The binder covers a patch of alkylmercury lyase formed by a short helix, the loops on either side of it and a neighbouring strand, where exposed hydrophobic side chains lie among polar and charged groups.

Target sequence: MQSLNLSEIATTLKEGLRESLFPDKIGLFHPLLRLLAKGSPVALGQIAATLHLFPSDVAAALGMLRNVEFDQDGNIVGAGITLNPTRHRFEVNGRKLFTWCAMDTLIFPMILNQTARVASTCPATGITVRLTVTPGGVEHLEPADAVVSLPKLSETCCDVRANFCNQVHFFSSSDAASAWLSERPGATLLSIQEAWRIGSILVSSLFRSDLEIGGTLECC

Starting minibinder, 85 residues: NDDISDEEFDELYKKFAKILKEKFGVSSSSLYDEYVKNGFSKKQAEIFVTAKARKNFIKKGLRPFSKKLEREIAKFIKEFVEEYQ

In silico complex, binder last:
Amino acid sequence: MQSLNLSEIATTLKEGLRESLFPDKIGLFHPLLRLLAKGSPVALGQIAATLHLFPSDVAAALGMLRNVEFDQDGNIVGAGITLNPTRHRFEVNGRKLFTWCAMDTLIFPMILNQTARVASTCPATGITVRLTVTPGGVEHLEPADAVVSLPKLSETCCDVRANFCNQVHFFSSSDAASAWLSERPGATLLSIQEAWRIGSILVSSLFRSDLEIGGTLECC
Amino acid sequence: NDDISDEEFDELYKKFAKILKEKFGVSSSSLYDEYVKNGFSKKQAEIFVTAKARKNFIKKGLRPFSKKLEREIAKFIKEFVEEYQ
């Protein structure tokens, strides 16, 4: 039986995620999540007006966020929460949205202080993993033995979506994940409870302290 | 004639950032209010932050600004660089 140090995993994730999601002095990722959760494309002027920021500062900060998705009109449609379909369905406040990865579905309800209904397709079996995620925990997990994958954590700096999010899945069971895990040295499987706990540590240490972090990182 | 290519703008921006650091002790990643606090005019602050935004979006292959605004930014930055070369 392997013993996992959840705090150590969270600490390693924190440093990579800080560089990828909070490179800008404003910390735009956090308010973008709240705006995207409303279910519509987010205009730059809307961000500036809502947050009482200069539009030029908002534009500069948006340009620092590597993975932000835009539509053809230049509106933001994705930053962790996305309007573009992914395997990770994330329903909050009656809005049928998506997330970039499985961990997002566990973390964002705490950040939004909202309950979400989650449905995510296991990439190995095609079985839909379903759960309700509240700010305080996970309920109604089906199948009960579902797990979350994490990639090797050493290289999340430059492109969080390619290097982290695209490898963080719900699997219907540990057995379902075994082939995926065997191909990826350093990867880990977490129970849903372990994954949620890591998410809670990240929210406490990363998203609360984003107001203290400024500066420019040139990761790539 | 203030039309310049993305590559020319990238080169111009590097000169601009170098001048800010070396002559003024100011980061080209400053926010609007930080530029004003450091003695730049409101117009300079607006243009400098907008130039940073353009630089960042060029790296992403995106063009969120009108050609008119791009021309205005480039002209202003070019004049600033020429003054302090």

At the outset, the binder's second helix and the loop before it meet target K25, F54 and D57, while its third helix runs along the target helix towards target F70. All structures and changes in binding described here are computed, not measured. Each design is compared with its parent, the best design so far.

## Design 1: positions 34 and 60

The replacements are E to Q at position 34 and K to F at position 60. Binder E34, in helix 2, forms a salt bridge with target K25. Binder K60, in helix 3, rests on target G63 and hydrogen-bonds to the backbone of target L65 and R66. With both in place, the new residues are predicted to leave the binder far behind the parent. No reliable pose emerges. Losing polar links at both ends of the interface may be responsible, but the two effects cannot be separated.

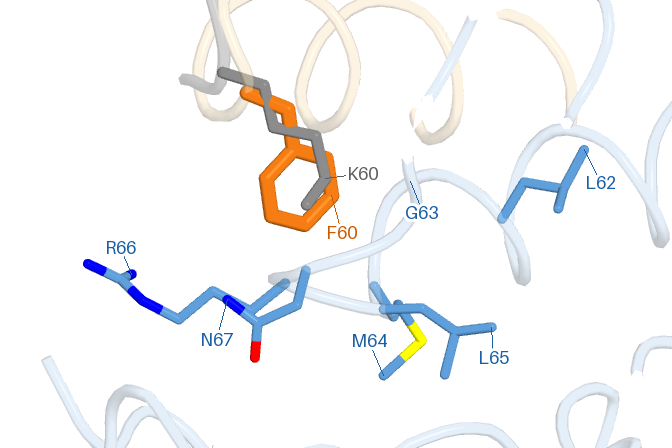
K to F at binder position 60 beside target G63, L65 and R66, with the old side chain gray, the new one orange and target residues blue. Only one of the repeated predictions is pictured each time, with dashes for its possible hydrogen bonds; the discussion ignores those that don't recur across predictions.

## Design 2: position 31

L to Q at position 31 alters a loop residue that lies against target D57. In predicted standing, this design falls far below the parent, and its placement is uncertain. Glutamine is similar in size to leucine, which suggests that nonpolar character matters here.

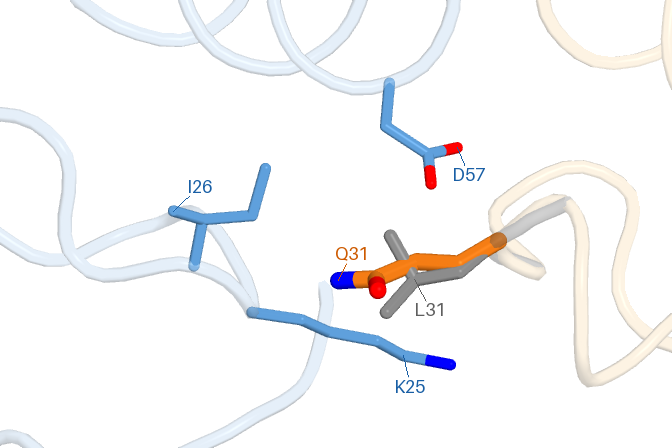
L to Q at binder position 31, near target K25, I26 and D57.

## Design 3: position 56

N to L at position 56 replaces a helix 3 residue that touches target G63 and hydrogen-bonds to the backbone of target A60. The variant is modelled as a far worse binder than the parent, with no dependable pose. A leucine side chain cannot make that hydrogen bond, on which this particular parent may rely.

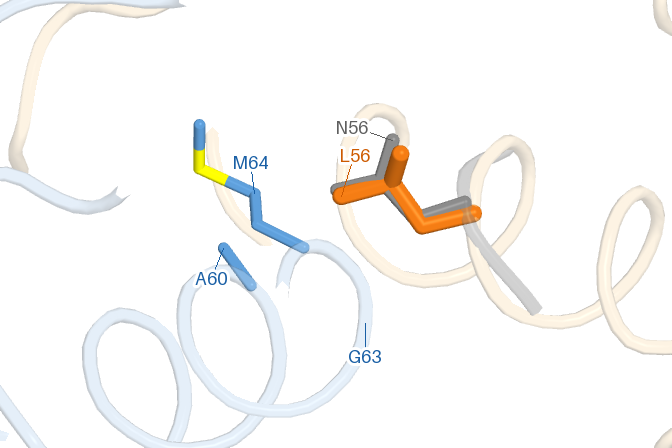
N to L at binder position 56, near target A60, G63 and M64.

## Design 4: positions 29 and 31

This design combines S to T at position 29 with L to S at position 31. In the parent's loop, S29 only grazes target K25 and T216, while L31 meets target D57. The computed grip on the target loosens sharply, and the new contacts cannot be assigned. Given design 2, the missing leucine is the likelier cause.

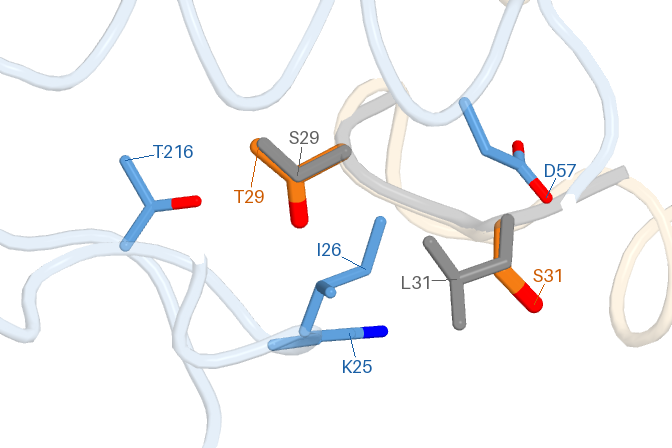
S to T at binder position 29 and L to S at 31, with target K25, I26, D57 and T216.

## Design 5: position 34

E to F at position 34 exchanges the salt-bridge partner of target K25 for an aromatic ring. With this replacement, the binder is expected to underperform the parent by a wide margin. Its pose is unresolved, but an uncharged ring is plausibly a poor substitute for a carboxylate facing lysine.

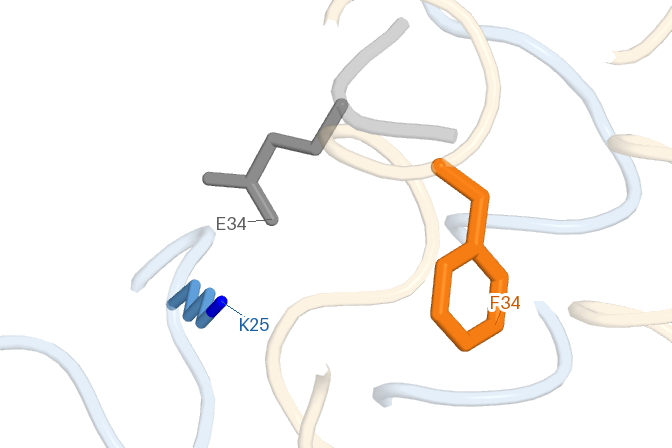
E to F at binder position 34, beside target K25.

## Design 6: positions 32 and 56

Y to T at position 32 accompanies N to M at position 56. Binder Y32, in helix 2, leans on target F54 and bonds through its backbone to target D57; binder N56 contacts target A60 and G63. The pair ranks about level with the parent in the prediction and is not kept.

Binder T32 preserves the tyrosine's contacts and adds hydrogen bonds to target S56 and D57, while binder M56 retains only target G63. Elsewhere, binder K42 and F65 gain contacts, and E46 and V49 give some up. Gains and losses may roughly cancel.

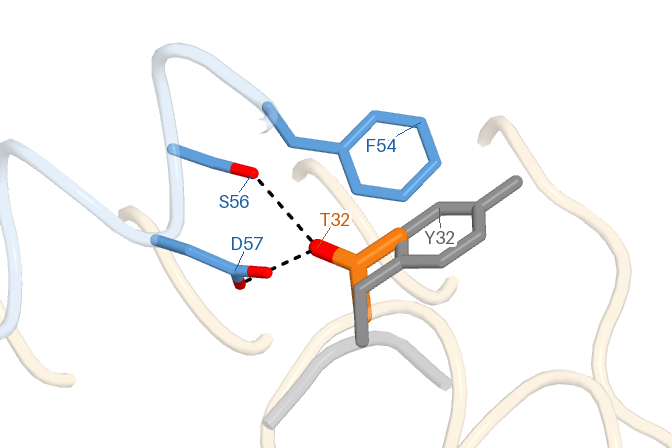
Y to T at binder position 32, with target F54, S56 and D57.

## Design 7: position 31

L to S at position 31 is now made alone, removing the leucine that rests on target D57. The variant is predicted to be a much poorer binder than the parent and has no trustworthy pose. This replacement thus suffices for a loss like that of design 4, perhaps because serine offers so little nonpolar surface.

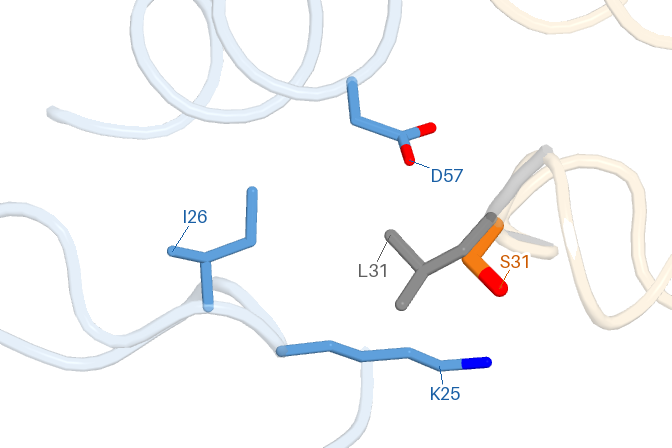
L to S at binder position 31, near target K25, I26 and D57.

## Design 8: position 49

V to A at position 49 shortens a helix 3 side chain that sits against target S56 and D57. The modelled grip loosens relative to the parent. The bound arrangement is uncertain, although alanine probably leaves unfilled the space that valine's branches occupy.

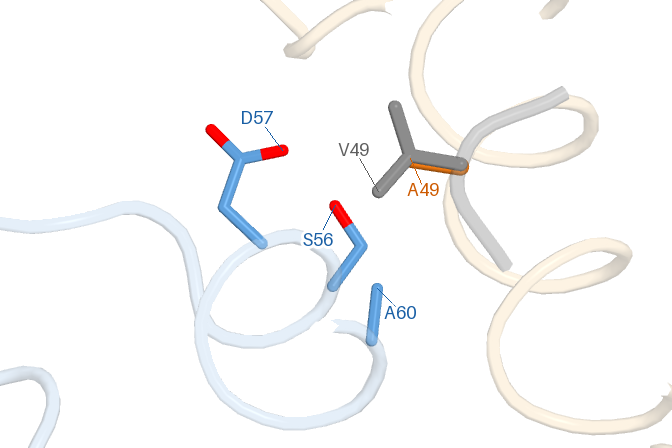
V to A at binder position 49, with target S56, D57 and A60.

## Design 9: position 52

K to F at position 52 changes a helix 3 residue that scarcely reaches target A60. With phenylalanine in place, the binder is predicted to outperform the parent by a large margin, and it becomes the new parent.

The ring lies across target A60 and M64, nonpolar residues that probably suit it better than they suit a charged lysine. Binder S29 and K60 gain hydrogen bonds to target K25 and G63 respectively, and binder F65 meets target A59. Meanwhile, binder E34 loses its salt bridge, E46 its bond to target S56, and V49 its contact with target D57, so these appear dispensable in this setting.

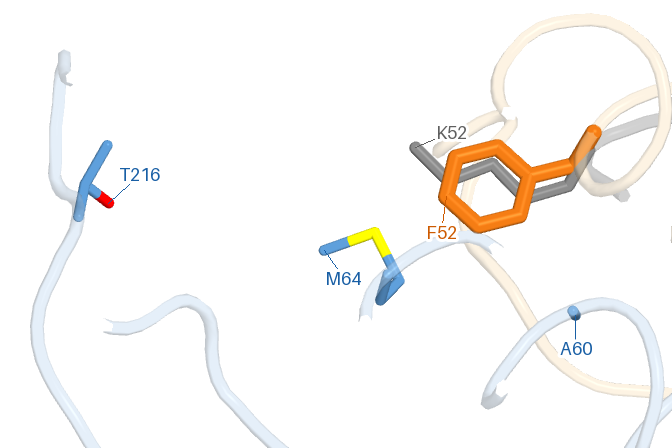
K to F at binder position 52, with target A60, M64 and T216.

## Design 10: position 31

L to R at position 31 replaces a leucine that now touches both target K25 and D57. The design's computed standing is below the parent's. Arginine still lies against target D57 but forms no salt bridge with it. The contact with target K25 disappears, as does the hydrogen bond from binder S29, possibly because the two positive side chains repel.

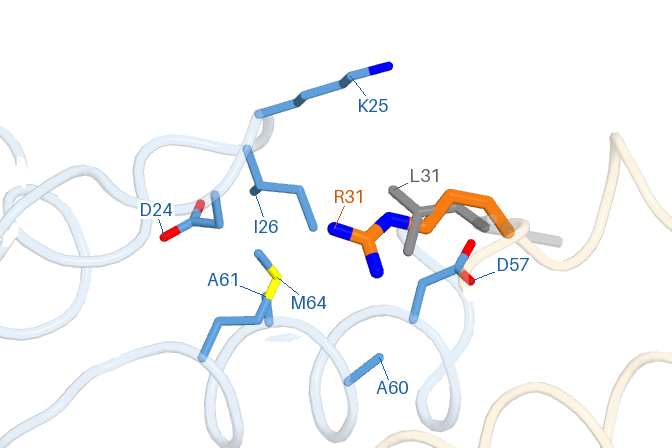
L to R at binder position 31, among target residues including D24, K25, I26 and D57.

## Design 11: position 33

D to L at position 33 alters a helix 2 residue adjoining target F54. The variant is expected to be a better binder than the parent and is carried forward. Leucine touches the same ring, and a hydrocarbon is probably cheaper to bury there than a carboxylate, which must shed water. The salt bridge from binder E34 to target K25 returns, while binder S29 loses its bond to that lysine and binder A53 its contact with target A60.

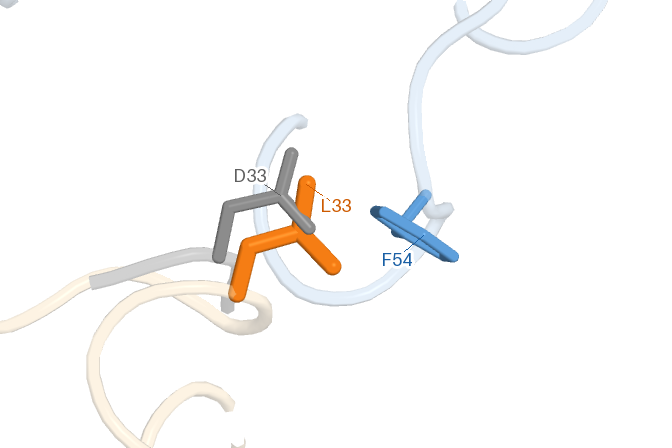
D to L at binder position 33, beside target F54.

## Design 12: positions 50 and 62

The replacements are T to Y at position 50 and L to Q at position 62. Binder T50, in helix 3, only brushes target S56, and binder L62, in the following loop, rests on target F70. The predicted grip tightens, and both replacements pass into the parent.

Binder Y50 spreads over target P55, S56 and A59. Binder Q62 stays against target F70 and adds a hydrogen bond to the backbone of target V68. Nearby, binder K60 gains packing against target G63 and bonds to the backbone of target L62 and L65. Broader coverage and added hydrogen bonding may both contribute.

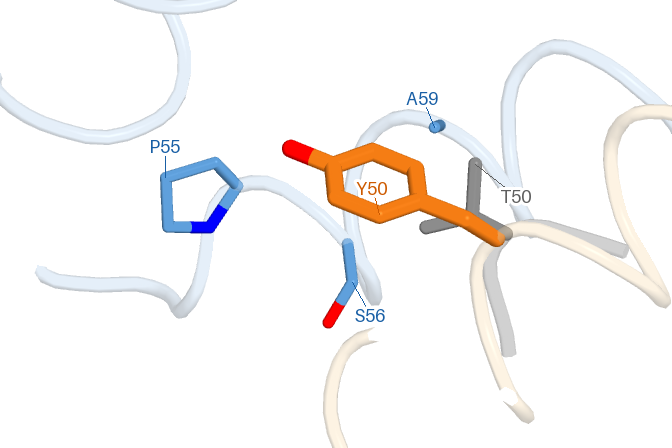
T to Y at binder position 50, with target P55, S56 and A59.

## Design 13: position 12

L to I at position 12 affects a helix 1 residue with no persistent target contact. With isoleucine in place, the binder roughly matches the parent in the model, and the parent is retained. The new residue also stays off the target, consistent with a conservative exchange outside the interface.

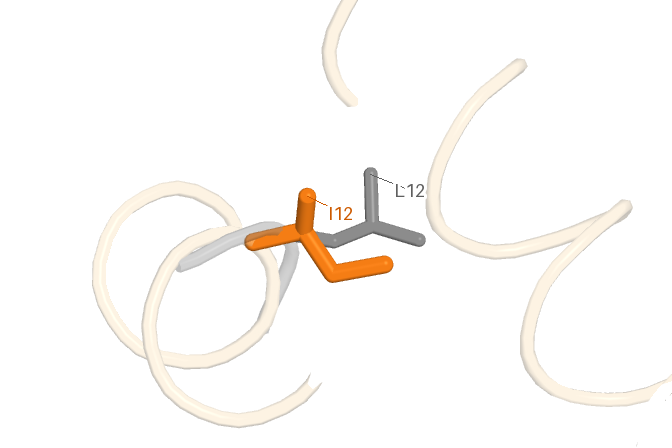
L to I at binder position 12, with no target residue close enough to show.

## Design 14: positions 53 and 56

A to F at position 53 is paired with N to V at position 56. These helix 3 residues sit against target A59 and G63 respectively. The pair is computed to rank far beneath the parent, and no credible pose results. Phenylalanine may be too large for the alanine's space, and β-branched valine is less favorable in helices than leucine or methionine, but neither effect is isolated.

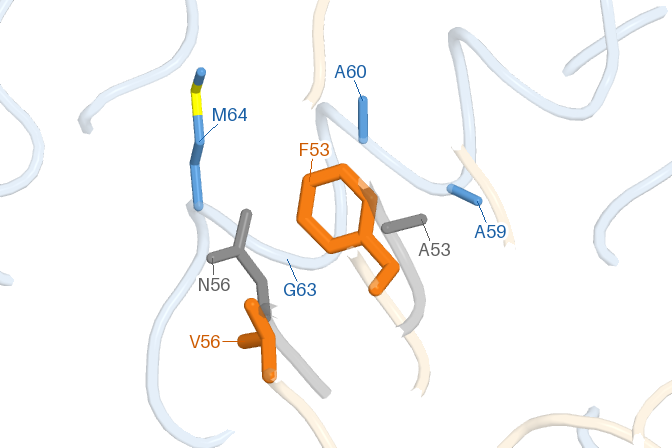
A to F at binder position 53 and N to V at 56, with target A59, A60, G63 and M64.

## Design 15: position 62

Q to F at position 62 replaces the glutamine that touches target F70 and bonds to the backbone of target V68. The variant is modelled as a worse binder than the parent. Phenylalanine keeps the aromatic contact but loses the hydrogen bond, and binder K60 gives up the contacts it gained in design 12. Glutamine may therefore help to hold this whole end of the interface in place.

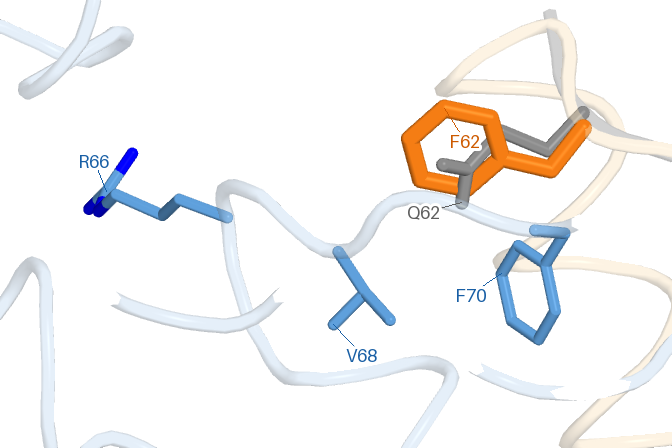
Q to F at binder position 62, with target R66, V68 and F70.

## Design 16: positions 32 and 56

Y to F at position 32 comes with N to L at position 56. Binder Y32 contacts target F54 and D57, while binder N56 by now touches only target G63. The expected grip neither tightens nor loosens appreciably, and the parent stays.

Binder F32 keeps the tyrosine's contacts, binder L56 reaches target G63 and M64, and binder A53 regains target A60. The same leucine is costly in design 3. It may be tolerated here because asparagine no longer bonds to target A60, although the accompanying replacement could also compensate.

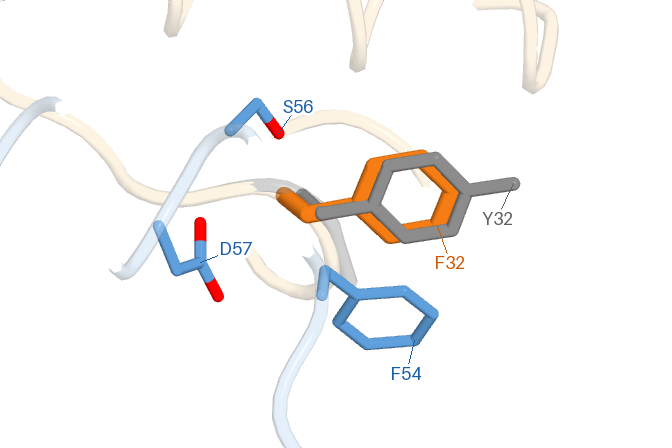
Y to F at binder position 32, with target F54, S56 and D57.

## What the target wants from a binder

The best design overall is design 12, which carries Y50, F52, L33 and Q62 as its replacements. It is predicted to bind far better than the start, with a confidently modelled interface.

Final sequence: NDDISDEEFDELYKKFAKILKEKFGVSSSSLYLEYVKNGFSKKQAEIFVYAFARKNFIKKGQRPFSKKLEREIAKFIKEFVEEYQ

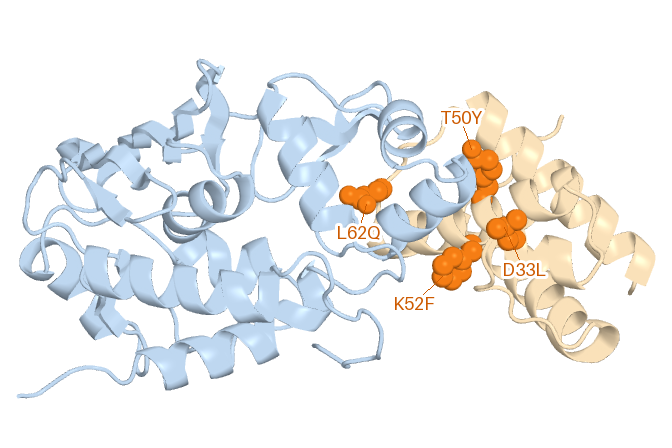
The whole final complex, with the target pale blue, the binder pale orange and side chains that differ from the start as orange spheres.

The predictions favor nonpolar coverage of the target helix, above all phenylalanine at binder position 52 over target A60 and M64. Binder Y50 extends that coverage, though its contribution is never isolated, and binder F57, never varied, covers target L62, G63 and F70. At one end of the interface, leucines are preferred at binder positions 31 and 33, against target D57 and F54. At the other, the favored designs use binder K60 and Q62, long polar side chains that reach the target backbone. Binder positions 32 and 56 accept some paired replacements without predicted gain.

The predictions disfavor polar or charged residues at binder position 31, shrinking V49, and phenylalanine in place of E34 or Q62. Bulky rings at binder positions 53 and 60 are also suspect, although that evidence comes only from paired replacements.